The target is a small CPxCG-related zinc finger protein: MTTLKQRYSEYNDRLRASGIALISFECPCCSAVIETKSGVEGEKWDSMAQCPECEGLFKLFTEGSNAYGLTPSAMSA

The starting binder is a nanobody: AVQLQASGGGFVQPGGSLRLSCAASGFTISDYIMGWFRQAPGKEREFVSAISSSGDSTYYADSVKGRFTISRDNSKNTVYLQMNSLRAEDTATYYCAALDAVKPGPDDEKYYWGQGTQVTVSS

The two are predicted to dock like this:
């Protein structure tokens, strides 16, 4: 019954309540603003991610407190 | 306890096909990004493919695009990887993984991992 959007918001609320910094970036699929946990300064990190608004799949990159997403290229047969 | 059981591996000649299955227990996959990874001896584990929680979006590593197809059946709590046009370099242990869609940033518990299934492509 809990939507992905609701679960996403609840998780971020717990992070804020714990004093953990959040950073923002735009979903590369729909341009919705997404908040995520800040990375460690000087470290680069990547993972698959899914937008809580449009449920689009993208690759999320973080470098310290910076984040951006890249959509997968169109698949050719 | 959460478990992912991958199966369907085996020996196949180059150009052949295999279909891997990954059945989940202890949780429902409907809210998870599901994925496949592989690891050959002496190499780091490598991303192969992922599929969104609804199944509407897929992502493939460049090395498998056009040959592999990921799919999911949420009613069977199972994800699949159809592997066509197999090559010797596809030889690896294949692992399925579930990624909580709620935790997109750098985090310590992003993936639940399954037991691997061996795929060997040899002439």
């Amino acid at each position: 019954m809990t939507t992905l959007k609701q679960r996403y918001s609840e998780y971020n609320d717990r992070l804020r309540a714990s004093g953990i910094a959040l950073i923002s970036f735009e979903c590369p699929c729909c341009s919705a603003v997404i908040e995520t946990k800040s990375g460690v300064e000087g470290e680069k990190w990547d993972s698959m991610a899914q937008c809580p608004e449009c449920e689009g799949l993208f690759k999320l990159f973080t470098e310290g407190s910076n984040a951006y997403g890249l959509t997968p290229s169109a698949m050719s047969a | 306890a959460v478990q992912l059981q991958a199966s369907g591996g085996g020996f196949v000649q180059p150009g052949g096909s295999l279909r891997l299955s990954c059945a989940a227990s202890g949780f429902t996959i409907s809210d998870y990004i599901m994925g496949w990874f592989r690891q050959a001896p002496g190499k780091e584990r490598e991303f192969v493919s992922a599929i969104s929680s609804s199944g509407d979006s897929t992502y493939y590593a460049d090395s498998v695009k056009g040959r592999f197809t990921i799919s999911r059946d949420n009613s069977k709590n199972t994800v699949y990887l159809q592997m066509n046009s197999l090559r010797a370099e596809d030889t690896a242990t294949y692992y399925c993984a579930a990624l909580d869609a709620v935790k997109p940033g750098p985090d310590d518990e992003k993936y639940y991992w399954g037991q691997g299934t061996q795929v060997t492509v040899s002439s």

The site spans a target helix bearing L4, R7, Y8 and Y11, and strands bearing W45, M48, Q50 and L57. The nanobody's CDR3 reaches both regions, CDR2 lies mainly against the strands, and its D31 and D100 form salt bridges with target R7.

All structures and outcomes here are computed predictions rather than laboratory measurements. Numbering is sequential along each chain, without an antibody scheme. Every swap is made in the nanobody, on the best design so far: the incumbent.

## Step 1: Three loops

I33W+S52T+A101Y is predicted to weaken binding sharply. Originally, I33 rests against target A49, Q50 and L57, S52 against L57, and A101 against L4. The variant cannot be placed reliably, so crowding by the new rings is only a guess. The starting design stays.

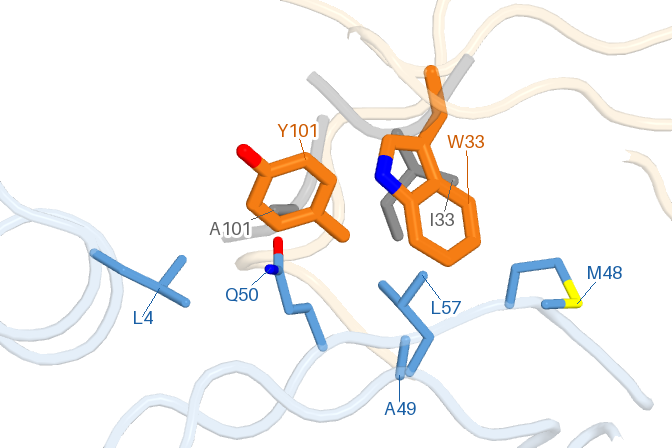
A101Y and I33W, with old side chains gray, new ones orange, and target L4, A49, Q50 and L57 blue. Dashes in these pictures mark polar contacts in a single prediction; the text follows the consensus of the predictions, so the two can differ.

## Step 2: Two serines and a lysine

S53T+S57F+K103I ranks higher and becomes the incumbent. T53 keeps serine's hydrogen bonds to target Q50 and adds packing. F57 lies against target E55 and G56 instead of L57, while I103 trades target Y11 for W45 and A49. Burying more nonpolar surface may help, though no single swap can take the credit.

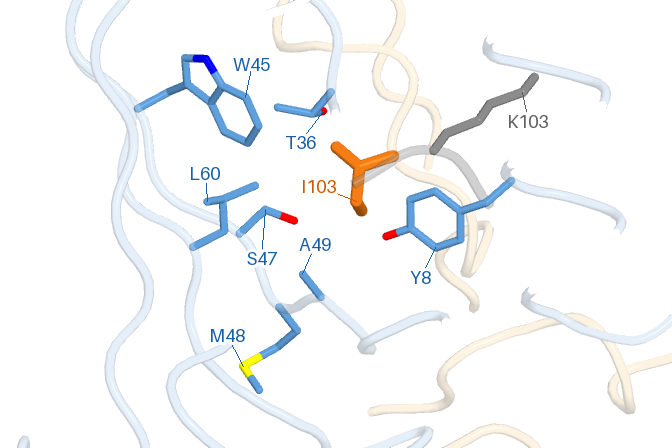
K103I with target W45, S47 and A49.

## Step 3: Positions 59 and 104

Y59K+P104N ranks about level, so the incumbent stays. Y59 touches target M48, P72 and M75; lysine instead meets L57 and hydrogen-bonds to P72's backbone. N104 makes a backbone hydrogen bond to target Y11, which proline only grazes. New hydrogen bonds need not bring a net gain.

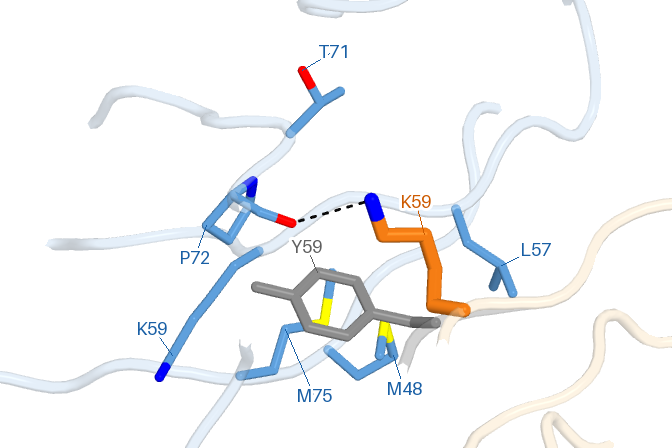
Y59K with target M48, L57, P72 and M75.

## Step 4: Positions 59 and 110

With Y59K+K110T, the nanobody is predicted to bind much more tightly, and both swaps carry forward. K59 keeps tyrosine's contact with target P72 and exchanges M48 and M75 for L57. Neither residue at 110 touches the target steadily.

The pose shifts, however: binder F37 meets target M48, Y111 hydrogen-bonds to that methionine's backbone, and G105 gains a backbone hydrogen bond to target S47. This reseating may explain the gain. Since Y59K brings no net benefit alongside P104N, its partner seems to matter, though the contacts don't reveal why.

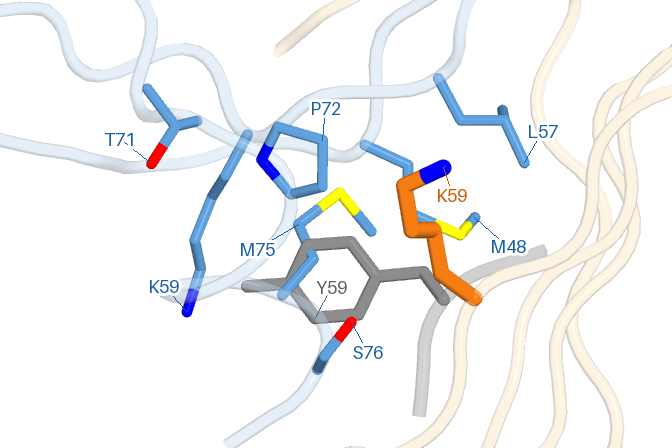
Y59K beside target M48, L57 and P72.

## Step 5: Positions 57 and 103

F57S+I103K, restoring two starting residues, is expected to hurt and is dropped. Either residue at 103 now touches target Y11. Serine hydrogen-bonds to target E55's backbone and retains L57, but loses the ring's contact with G56. Binder S54 gains a hydrogen bond to E55, yet binder D56 also approaches that glutamate, so like charges may repel.

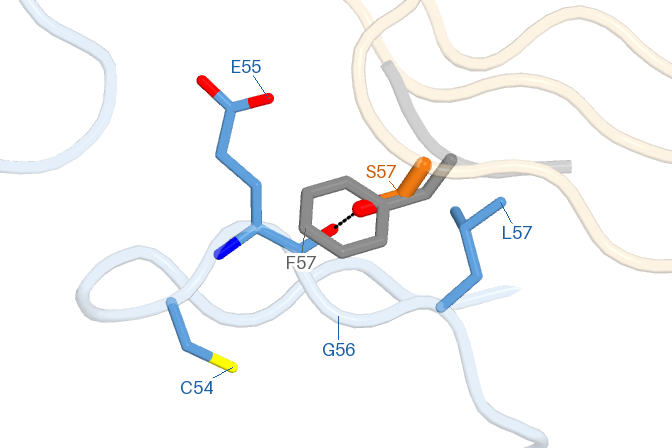
F57S with target E55, G56 and L57.

## Step 6: Two tyrosines and a lysine

D31Y+F57K+V102Y ranks far lower. Y31 touches target M1, giving up aspartate's salt bridge to R7. K57 loses target G56, and Y102 leaves target Y8 and Y11 for L4, keeping R7. The pose shifts, and the hydrogen bonds from binder G105 and Y111 disappear. Any of these losses could contribute.

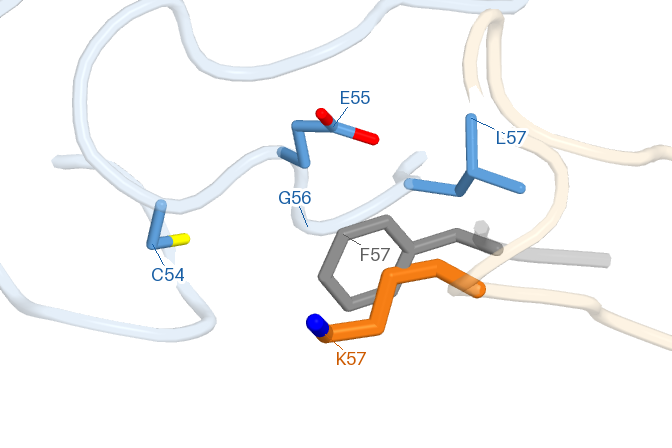
F57K with target E55, G56 and L57.

## Step 7: Positions 52, 102 and 111

S52M+V102L+Y111V is predicted to impair binding severely, with no dependable pose. In the incumbent, S52 meets target L57, V102 nestles among target R7, Y8 and Y11, and Y111 holds target M48. Longer chains may not fit at 52 and 102, and valine lacks tyrosine's reach.

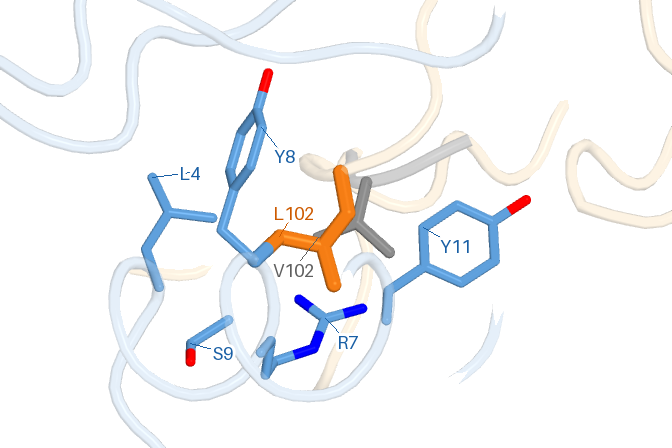
V102L with target R7, Y8 and Y11.

## Step 8: Positions 52, 59 and 102

S52V+K59L+V102Q ranks far below the incumbent, and its placement is uncertain. Binder S52 and K59 both adjoin target L57, where branched replacements may fit poorly. Glutamine also puts a polar amide where valine meets the target's tyrosines.

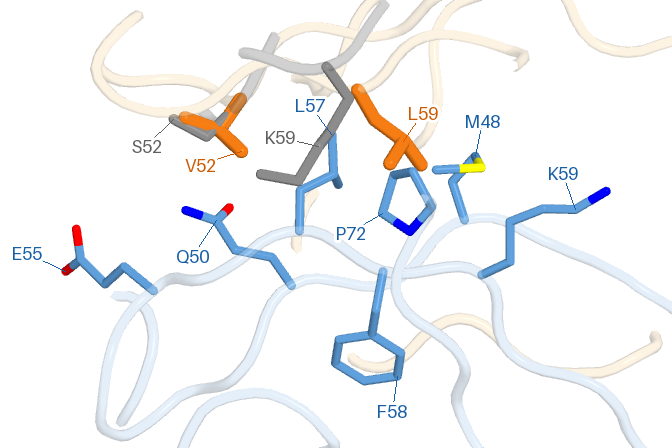
K59L and S52V with target M48, L57 and P72.

## Step 9: Three serines

F57S+G105S+P106S is expected to hurt badly. S57 again loses target G56, with binder D56 near target E55. S106 retains proline's contact with target W45, but S105 merely brushes that tryptophan and loses glycine's bond to target S47. The pose shifts, perhaps because flexible glycine and rigid proline together shape CDR3.

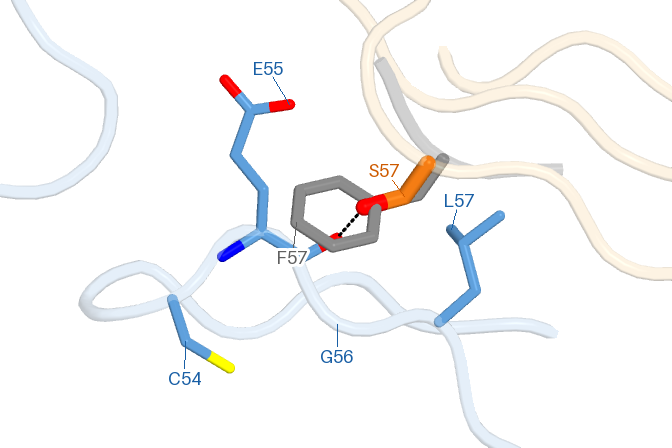
F57S beside target C54, E55, G56 and L57.

## Step 10: Positions 53, 101 and 102

For T53L+A101Y+V102W, the prediction is much weaker binding, without a trustworthy pose. Leucine lacks the hydroxyl that T53 offers target Q50. A101 skims the target helix and V102 sits against it, so two large rings may overfill that space.

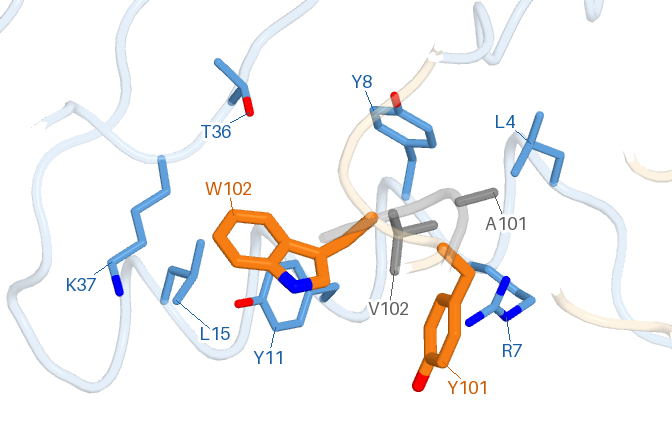
V102W and A101Y laid onto the incumbent's pose, with target L4, R7, Y8 and Y11.

## Step 11: Positions 57, 102 and 111

F57P+V102Y+Y111S is predicted to weaken binding greatly. It removes the rings lying against target L57 and M48 and enlarges the valine beside target Y8 and Y11. No clear arrangement emerges, so the cause remains open.

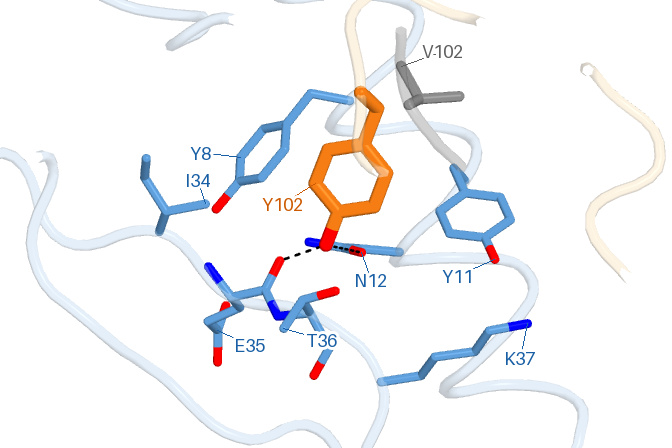
V102Y with target Y8, Y11 and T36.

## Step 12: Rings in CDR1 and CDR2

I33Y+S52F+S54H ranks much lower, with its new contacts unresolved. In the incumbent, I33 and S52 share target L57, while S54 just reaches target E55. Three rings may be too bulky against these strands.

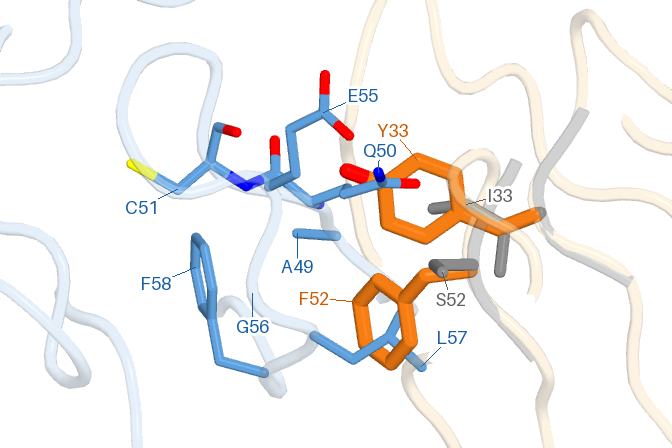
I33Y and S52F laid onto the incumbent's pose, with target Q50, E55 and L57.

## Step 13: Charges in CDR3

A101H+V102D+P106R is expected to hurt considerably and yields no reliable pose. It enlarges A101 beside the target helix and puts charges where V102 meets target Y8 and Y11 and P106 meets target W45. Stripping water from those charges could be costly.

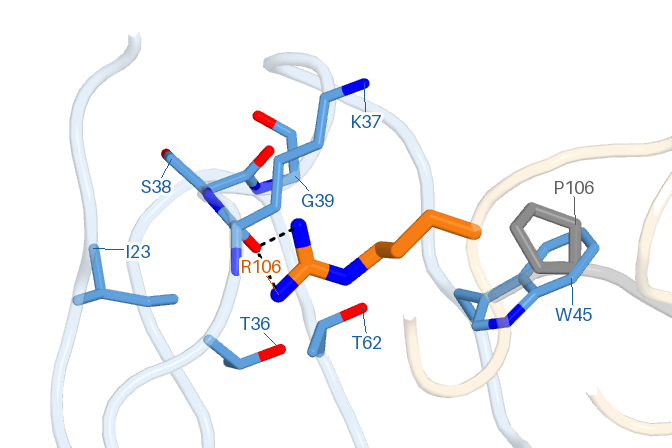
P106R with target T36, W45 and T62.

## Step 14: Positions 52 and 104

The S52R+P104Q variant is predicted to bind far more weakly, and where it sits is unclear. Compact residues against target L57 and L60, respectively, become long polar ones, plausibly a poor match for leucines.

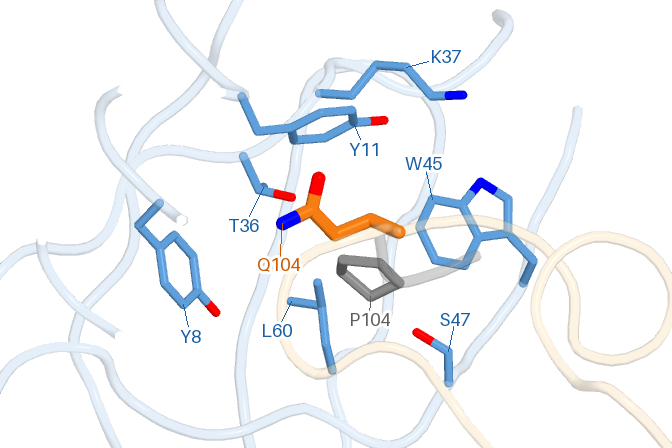
P104Q with target Y11, W45 and L60.

## Step 15: Along CDR2

S52I+T53Y+K59H is predicted to impair binding heavily. It alters both the hydrogen bonding partner of target Q50 and two residues touching target L57. Added bulk may displace CDR2, but there is no convincing pose to check.

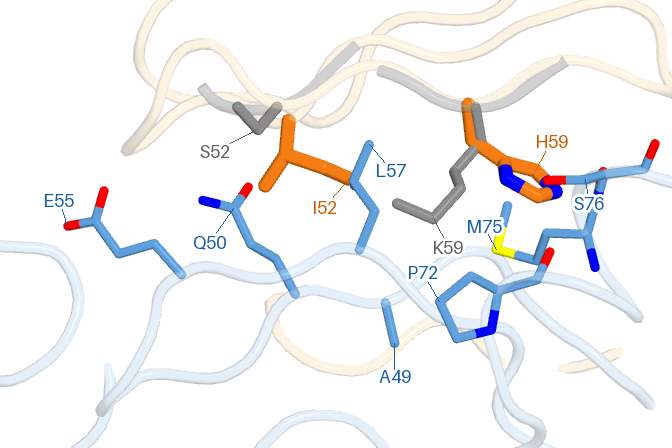
K59H and S52I laid onto the incumbent's pose, with target Q50, L57 and P72.

## Step 16: Positions 57, 99 and 104

F57S+L99K+P104N ranks lower. K99 keeps leucine's contact with target M48 and hydrogen-bonds to its backbone; N104 keeps target L60 and bonds to Y8. However, S57 loses target G56, binder D56 nears target E55, and binder G105 loses its bond to target S47. These costs may outweigh the new bonds.

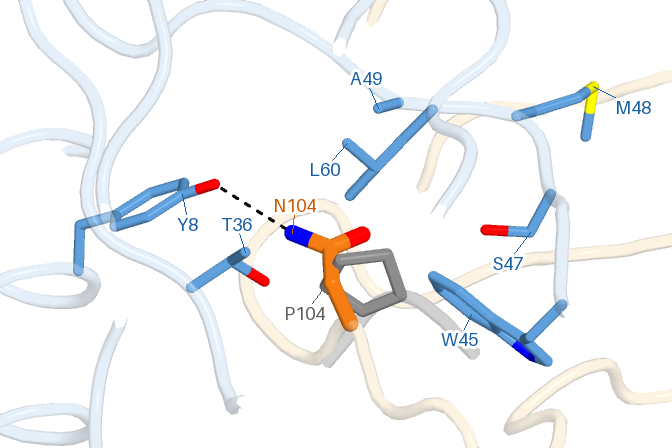
P104N with target Y8, S47 and L60.

## The resulting design

The overall best comes from step 4 and carries S53T+S57F+Y59K+K103I+K110T. It ranks far above the start, with moderate confidence in its predicted interface.

Its sequence is: AVQLQASGGGFVQPGGSLRLSCAASGFTISDYIMGWFRQAPGKEREFVSAISTSGDFTKYADSVKGRFTISRDNSKNTVYLQMNSLRAEDTATYYCAALDAVIPGPDDETYYWGQGTQVTVSS

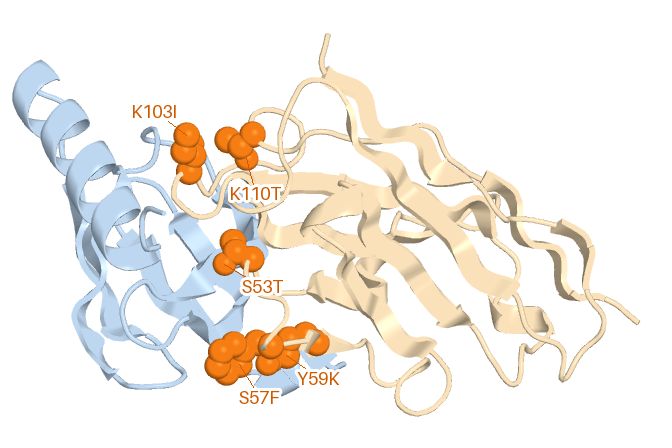
The whole complex, with the target pale blue, the binder pale orange, and side chains that differ from the start as orange spheres.

## What this target wants

At the target helix, the predictions favor acidic binder residues at 31 and 100 to pair with R7, and compact, nonpolar V102 against Y8 and Y11, with I103 alongside.

On the strands, they favor surrounding target M48 with the binder's hydrophobic I33, F37, L99 and Y111, and target L57 with small S52, aromatic F57 and the long chain of K59. Binder T53 and G105 supply hydrogen bonds to target Q50 and S47, while prolines 104 and 106 cover target L60 and W45.

The predictions discourage enlarging binder positions 33, 52, 101 or 102, removing the ring at 57, and bringing binder D56 near target E55. Because the swaps come in groups, these are recurring patterns rather than isolated effects. Overall, the favored design fits closely and hydrogen-bonds to the strands, and extra polar contacts do not appear to make up for disturbing that fit.